# Designing a minibinder for a PAS fold-4 protein

The target is a PAS fold-4 domain-containing protein from Gammaproteobacteria, and the sequence used here may be just one domain of it.

Target sequence: MHPLDEALSRLSATVAEAKESARHSRETALLVALRAWMDCRSTPAWLKSPDAREMLYINPAYTRQFGITYPGYGGQPDSAVWDDDTAAAFCKNDLRVLAANTEMEFIEDVGGIMYRVRKWPAAIDGVVLGVAGECLEPVNAGH

The site follows a target helix from A22 to C40, with R41 in a loop just beyond. Beside it lie target strands carrying R118, W120, I124 and L129, and loops carrying E103 and D125.

The starting binder has 63 residues and faces the site with its first two helices: SEEERLFKDELAEILVQKFARMTDAEARQAFRLVNRYLAAHGYSRFSEATYEEIVRRAREARR

A model of the two together, with the target as the first chain:
């Protein structure tokens, strides 16, 4: 089950809930736009939970490039599909993005290849909904 | 409904920001996917005129 499906099902219609629902509506719109963006990328892209502890979504390019499918990774930590050292390095960088609250680039070892990776807080109105990322070109492909 | 209107207005504003960093082909595909997600959320689709306005605004936003 995609976390976006859960977010879309939680809207409320009462007056007080309507004001809260309007805020959740803006957050849901961000997640919809982000998923559409990720699905159109030819590069691996993903969204992790706001505390960076769970994978919420990986795009089709992620599966094509790394051989990892969403059912084995969704709602799970990186260590469910990556070795512990790789998972720890990913998480360290995710936490740096959250602490800095801004887009950052990293060099990450992903399956034995060093990649340029861009990560940013997926946020609206100061509320962080998750840590998004995109795996760019390999740095060692230019040998 | 007002909920639908607020949702779609906010989504359109976010798409302006996202399309500013996309090629035309990527933006068209993302728009198609957004309309799929709108239907899954029980809302009417964005029109072609809305797409054209989002793209126009996205190009202006890059300046």
């Amino acid at each position: 089950m995609h976390p976006l499906d859960e977010a879309l099902s939680r809207l409320s219609a009462t007056v007080a809930e309507a004001k809260e629902s309007a805020r959740h509506s803006r957050e849901t719109a961000l997640l919809v736009a982000l998923r559409a963006w990720m699905d159109c990328r030819s590069t691996p892209a993903w969204l992790k939970s706001p505390d960076a502890r769970e994978m919420l979504y990986i795009n089709p390019a992620y599966t094509r490039q790394f051989g990892i499918t969403y059912p084995g990774y969704g709602g799970q930590p990186d260590s469910a599909v990556w070795d512990d050292d790789t998972a720890a390095a990913f998480c360290k960088n995710d936490l740096r993005v959250l602490a800095a609250n801004t887009e950052m680039e990293f060099i990450e070892d992903v399956g034995g290849i060093m990649y340029r990776v861009r990560k940013w807080p997926a946020a609206i109105d100061g509320v962080v909904l998750g840590v998004a990322g995109e795996c760019l070109e390999p740095v060692n492909a230019g040998h | 409904s007002e909920e639908e209107r607020l949702f779609k207005d906010e989504l359109a504003e976010i798409l302006v920001q996202k399309f500013a960093r996309m090629t035309d082909a990527e933006a068209r595909q993302a728009f198609r996917l957004v309309n799929r997600y709108l239907a899954a959320h029980g809302y009417s689709r964005f029109s072609e005129a809305t797409y054209e306005e989002i793209v126009r605004r996205a190009r202006e936003a890059r300046r």

All structures and binding effects here are computed predictions, so they may be mistaken. Every mutation is in the binder. Each design is built on the best design so far and compared with it, and only helpful mutations are carried forward.

## Design 1: A30L

Problem: What happens when A30L puts a larger nonpolar side chain in helix 2?

Solution: The mutation is predicted to be harmful. The binder's alanine only grazes target A36 and C40, and with leucine the complex has no reliable modelled arrangement. Leucine may be too long for the space.

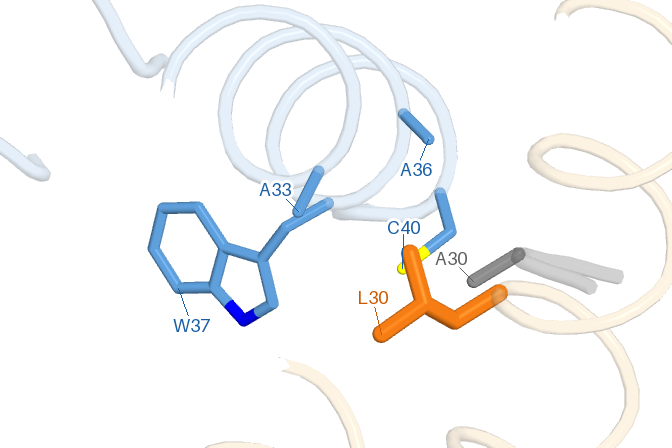
A30L near target A33, A36, W37 and C40, with the old side chain in gray, the new one in orange and target residues in blue. These views use one predicted model apiece and draw its polar contacts as dashes; the description keeps to bonds found in a majority of the models.

## Design 2: A30S

Problem: How does the small, polar serine of A30S fare at the same position?

Solution: It too is predicted to be harmful. Alanine's slight contact with target A36 and C40 gives way to an uncertain placement of the binder. Serine adds little bulk, so its hydroxyl is probably a poor match for these nonpolar neighbors.

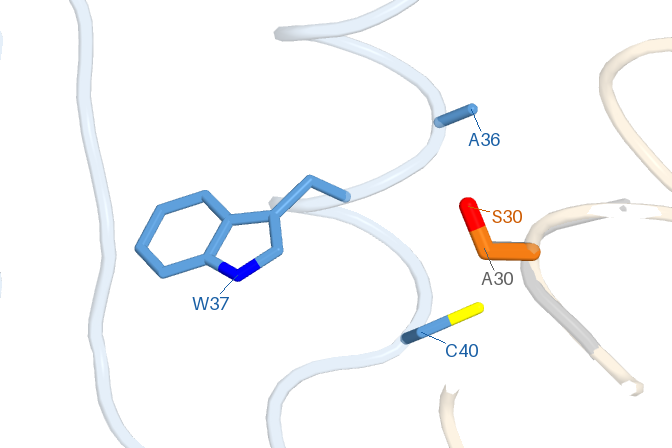
A30S beside target A36, W37 and C40.

## Design 3: K18L

Problem: K18L trades a charged side chain in helix 1 for a nonpolar one. What follows?

Solution: The trade is predicted to be helpful. Lysine only brushes target L34 and W120, whereas leucine rests against target A33. Covering this nonpolar patch without burying a charge probably outweighs the contacts lost between binder F7 and target S25 and between binder E10 and target I124. K18L is kept.

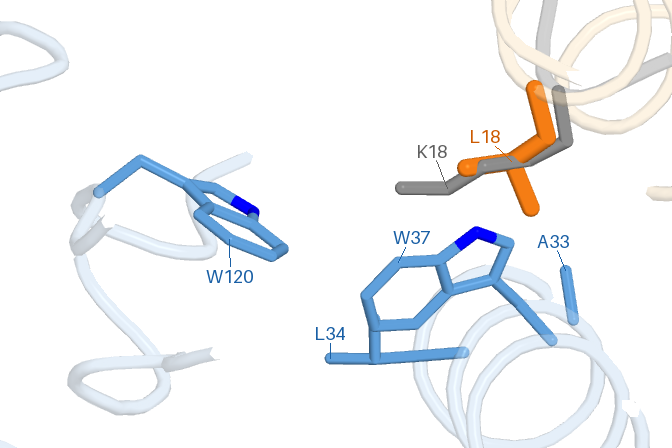
K18L among target A33, L34, W37 and W120.

## Design 4: V34A

Problem: What is the effect of shrinking a helix 2 side chain with V34A?

Solution: This is predicted to be very harmful. Valine hardly reaches target A36, yet the alanine variant has no dependable binding position. So faint a contact does not explain the loss; valine's shape may help hold the binder's own helices together.

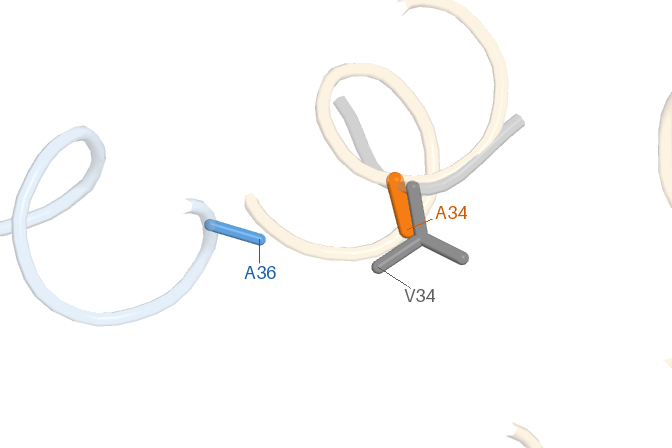
V34A near target A36.

## Design 5: L33Y

Problem: How does helix 2 respond to an aromatic ring, as in L33Y?

Solution: Tyrosine is predicted to be harmful. Leucine lies against target A36 and D39, while tyrosine keeps A36 and exchanges D39 for R35. Binder M22 also gains contact with target C40. The ring may be too bulky to let the helices sit well together.

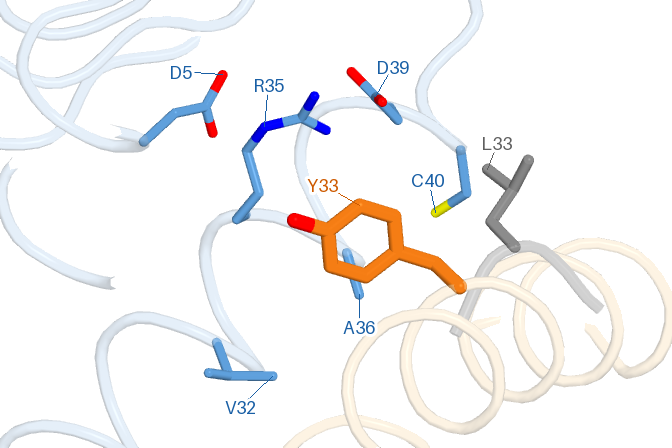
L33Y with target V32, R35, A36, D39 and C40.

## Design 6: R21N

Problem: R21N makes the end of helix 1 shorter-armed and neutral at one position. Does the design gain or lose?

Solution: It loses, as R21N is predicted to be harmful. Arginine forms a salt bridge with target E103, although it also sits near the positive target R118. Asparagine makes no lasting target contact, which suggests that arginine's reach and charge are worth the nearby repulsion.

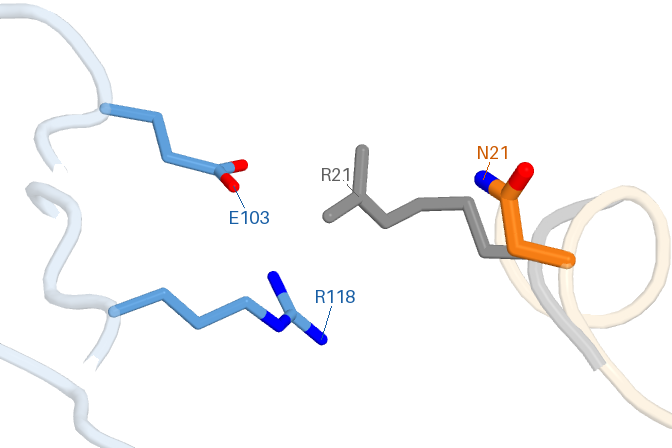
R21N near target E103 and R118.

## Design 7: L15A

Problem: What comes of trimming a helix 1 leucine with L15A?

Solution: The trim is predicted to be severely harmful. Leucine makes only glancing contact with target A33, but with alanine the binder cannot be placed with confidence. The target contact alone does not account for this, and leucine may be a closely fitted part of the binder's core.

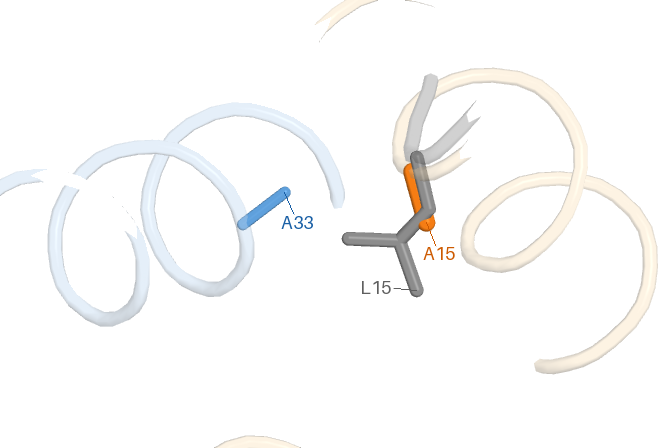
L15A beside target A33.

## Design 8: L11N

Problem: L11N introduces a polar side chain of similar size in helix 1. How does it do?

Solution: It is predicted to be highly harmful. Leucine nestles against target A29, V32 and A33, and the asparagine variant yields no trustworthy complex. This nonpolar patch probably offers an amide nothing to replace its hydrogen bonds with water.

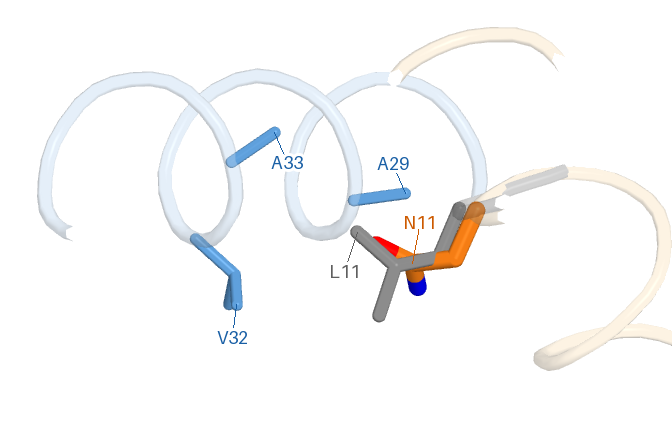
L11N, laid onto the earlier design's pose, with target A29, V32 and A33.

## Design 9: L11M

Problem: What if the replacement is nonpolar, as in L11M?

Solution: Methionine is also predicted to be very harmful. Leucine's fit against target A29, V32 and A33 again gives way to uncertain docking. Since both replacements do badly, the position seems to need leucine's branched shape as well as its nonpolar character.

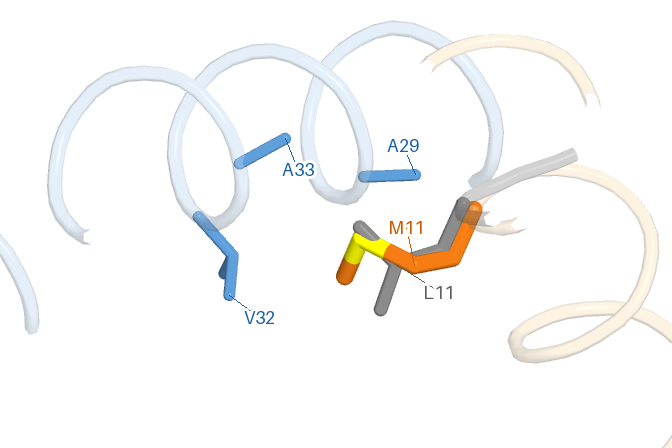
L11M against target A29, V32 and A33.

## Design 10: A30V

Problem: What does the short, branched valine of A30V do in helix 2?

Solution: A30V is predicted to be helpful and is carried forward. Where alanine skims target A36 and C40, valine presses against both. Binder L33 gains contact with target C40, while binder M22 loses target W37. Valine appears to fill the gap without leucine's length or serine's polarity.

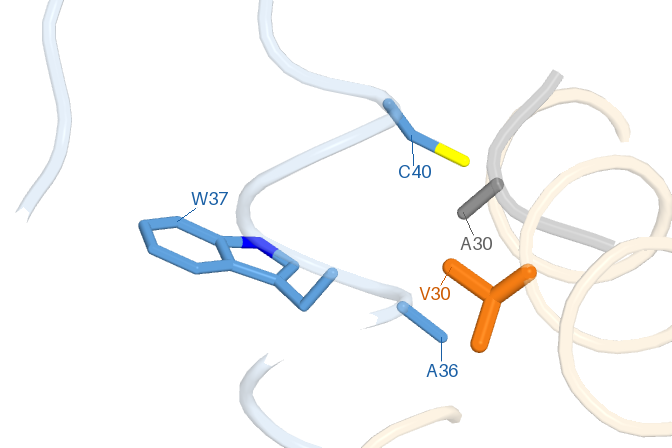
A30V beside target A36, W37 and C40.

## Design 11: F7N

Problem: How does the binder take F7N, which swaps a ring for an amide early in helix 1?

Solution: The swap is predicted to be strongly harmful. Phenylalanine covers target L11, T28 and A29, whereas asparagine offers only a backbone hydrogen bond with target S25. Binder L6 moves against target T28 and A29, but apparently cannot make up for the lost nonpolar surface.

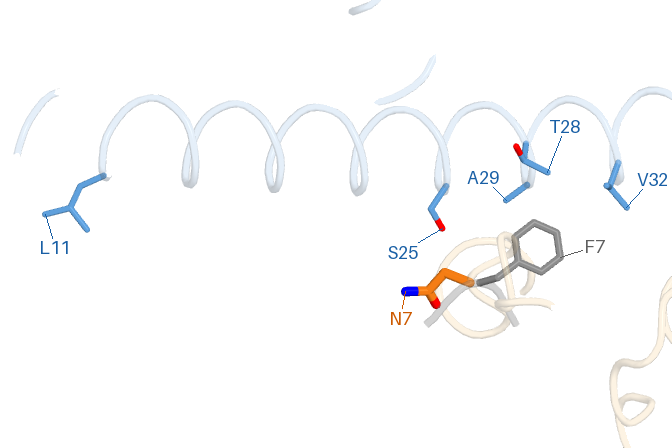
F7N with target L11, S25, T28, A29 and V32.

## Design 12: L33V

Problem: L33V shortens a helix 2 side chain while keeping it nonpolar. What is the result?

Solution: The shorter residue is predicted to be helpful. Leucine meets target A36, D39 and C40; valine keeps A36 and C40 and leaves the charged D39. Taken with the tyrosine result, this suggests that a compact side chain lets the helices sit more comfortably. L33V joins K18L and A30V.

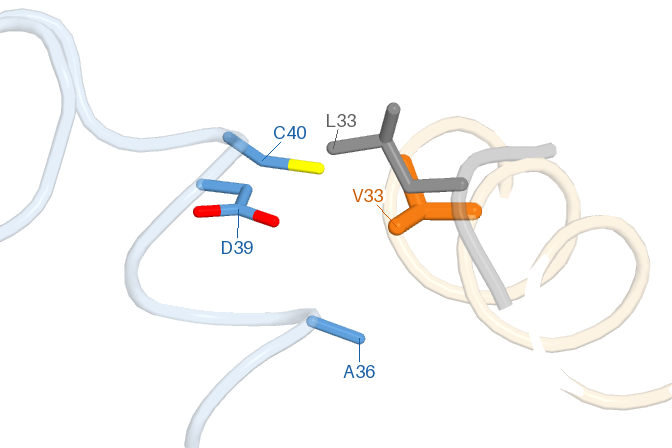
L33V near target A36, D39 and C40.

## Design 13: E10L

Problem: What happens when E10L replaces an acidic residue in helix 1 with leucine?

Solution: The predicted effect is harmful. Glutamate both leans on target R26 and forms a salt bridge with it. Leucine touches target S25 and R26 but cannot pair with the charge, which likely matters more at this polar edge of the site.

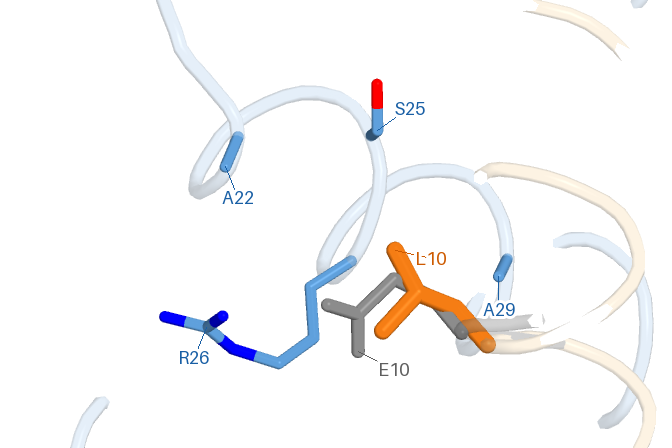
E10L with target A22, S25, R26 and A29.

## Design 14: F7L/I14F

Problem: F7L/I14F removes a ring from one helix 1 position and adds one at another. How does the pair fare?

Solution: Together they are predicted to be helpful, and both are kept. The binder shifts on the target. Position 7 goes from target T28 and A29 to S25, R26 and A29. Position 14 retains target L30 and I124, leaves A29, and reaches L34 and L129.

Binder E10 stops packing against target R26 and meets target L30 and I124, nearing the like-charged D125. Binder V30 loses target C40, and binder Y37 loses target R35. The new ring plausibly fills a nonpolar hollow between the target's helix and strands, but neither mutation is tested alone, so the credit belongs to the pair.

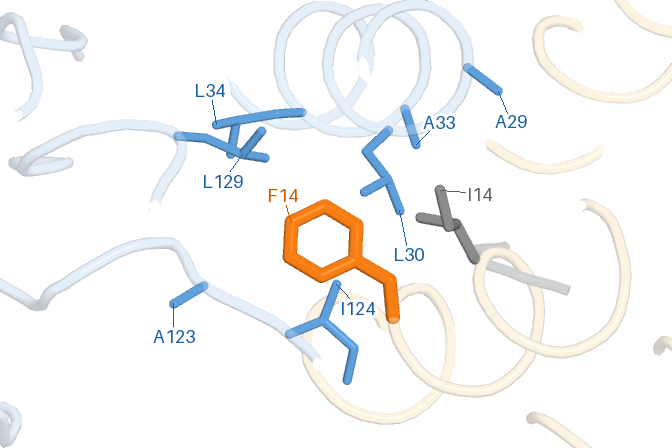
I14F among target A29, L30, A33, L34, I124 and L129.

## Design 15: V33L

Problem: In this new setting, what does V33L do by restoring the starting residue?

Solution: The reversal is predicted to be very harmful. Valine sits against target A36, while leucine leaves the binder without a convincing placement. This agrees with the earlier preference for a compact residue, and the shifted binder may have even less room here.

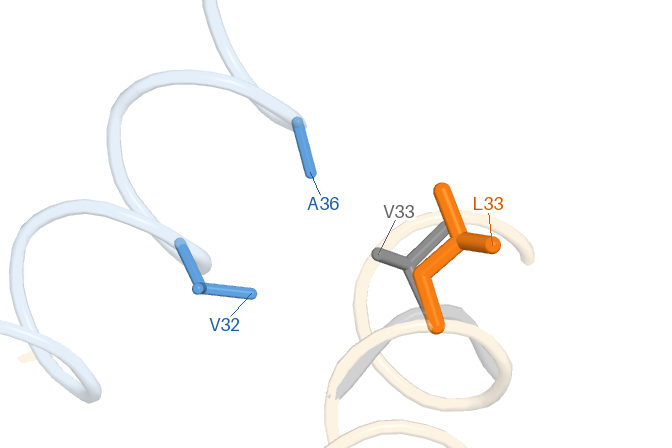
V33L, laid onto the earlier design's pose, near target V32 and A36.

## Design 16: L15F

Problem: What is the effect of enlarging a helix 1 leucine with L15F?

Solution: Phenylalanine is predicted to be severely harmful. Leucine still only grazes target A33, and the variant has no reliable docked position. Target contacts explain little, but the poor showing of both alanine and phenylalanine suggests a space sized for leucine.

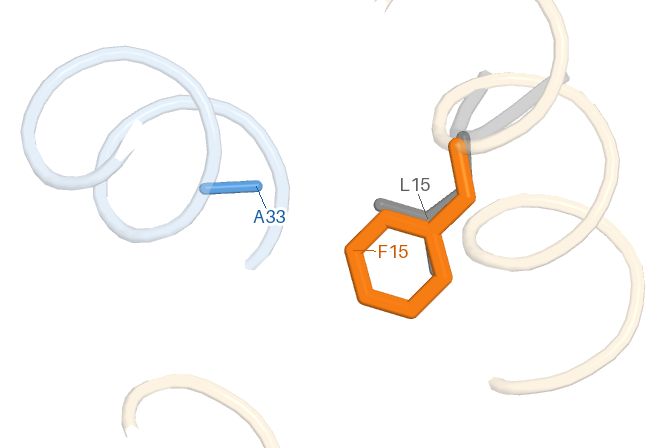
L15F beside target A33.

## Design 17: V34L

Problem: V34L lengthens a helix 2 side chain by one carbon. How does the design respond?

Solution: This small addition is predicted to be highly harmful. Valine now rests on target A33, and with leucine the modelled complex becomes unreliable. As alanine also does badly, valine's particular size and branching seem to matter.

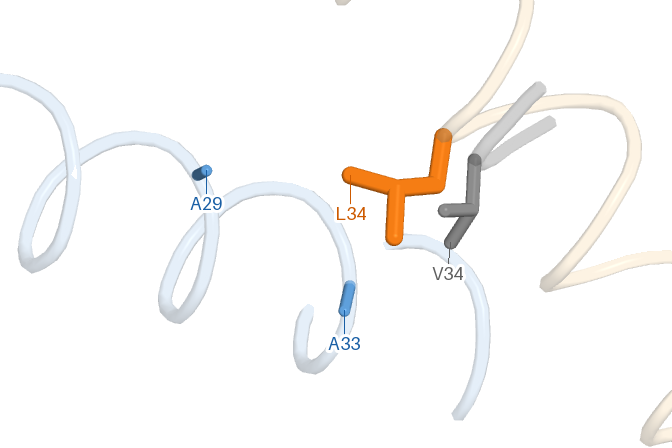
V34L near target A29 and A33.

## Design 18: E3K/E26R

Problem: What follows when E3K/E26R turns a negative charge positive in each of the first two helices?

Solution: The pair is predicted to be strongly harmful. Position 3 stays marginal, brushing target S25 instead of A22. Binder E26 lies against target C40 and forms a salt bridge with target R41, whereas arginine sets a like charge beside R41.

The binder shifts: its L7 trades target R26 for T28, its E10 trades target L30 and I124 for R26, and its L11 gains target V32. Repulsion at R41 is a plausible cause of the decline, though the two mutations are not separated.

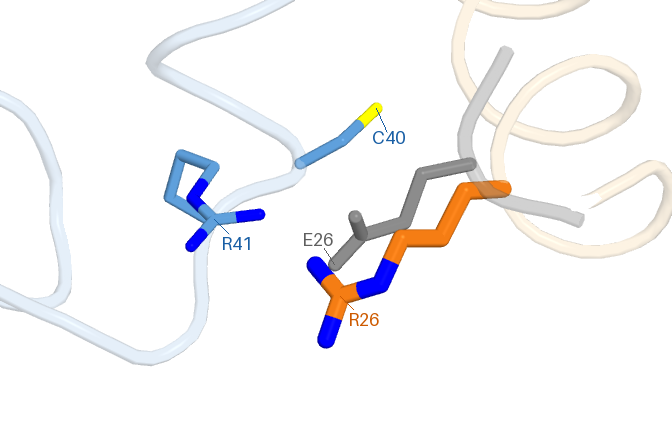
E26R with target C40 and R41.

## Design 19: R21L/Y43F

Problem: R21L/Y43F makes the end of helix 1 and a later loop less polar. What is the outcome?

Solution: The combination is predicted to be very harmful. Arginine lies along target W37 and W120 and pairs with target E103, while tyrosine just touches target S25. Neither replacement holds a target contact. The binder shifts, with its L7, E10 and L11 changing partners as in design 18. Losing the salt bridge would fit the R21N result, but Y43F may also contribute.

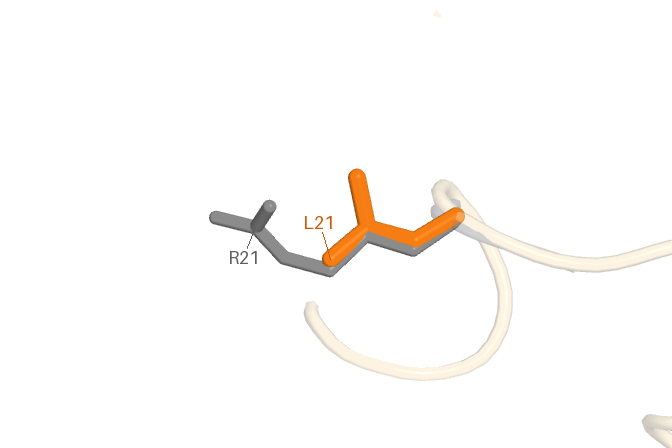
R21L, with the old binder laid onto the new pose and no target residue close enough to be drawn.

## What this target wants from a binder

The best design overall is design 14, which carries F7L/I14F/K18L/A30V/L33V. It is predicted to be far better than the start, with a confidently modelled interface.

Final sequence: SEEERLLKDELAEFLVQLFARMTDAEARQVFRVVNRYLAAHGYSRFSEATYEEIVRRAREARR

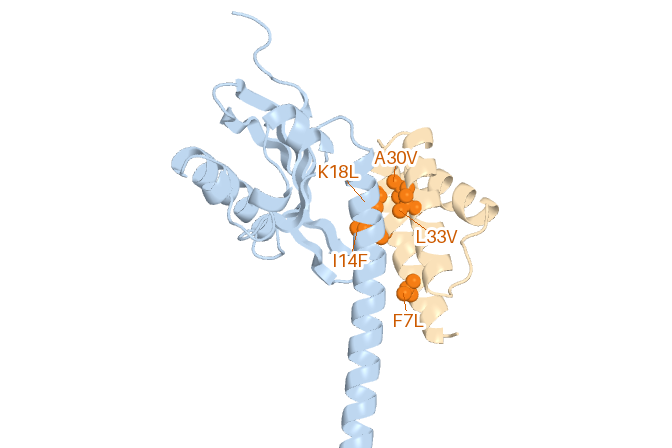
The final complex, with the target in pale blue, the binder in pale orange and the side chains that differ from the start as orange spheres.

The predictions favor a nonpolar stripe along the binder's first helix. Binder L7 lies against target S25, R26 and A29, and binder L11 against target A29 and L30. Binder F14, tested only together with L7, reaches target L30, L34, I124 and L129. Binder L18 covers target A33, L34 and W37.

On the second helix they favor compact valines, with binder V30 and V33 on target A36 and binder V34 on target A33. Binder Y37 and M22 add contacts with the target helix, but neither is varied.

Around this center they favor complementary charges: binder E10 with target R26, binder R21 with target E103, and binder E26 with target R41.

The predictions argue against polar residues at binder positions 7, 11 and 30, side chains larger than valine at 30, 33 and 34, and removing the charge at 10 or 21. Reversing the charge at 26 also looks risky. Binder L11, L15 and V34 tolerate none of the replacements tried, even nonpolar ones, so shape appears to count as much as chemistry, including where target contact is slight.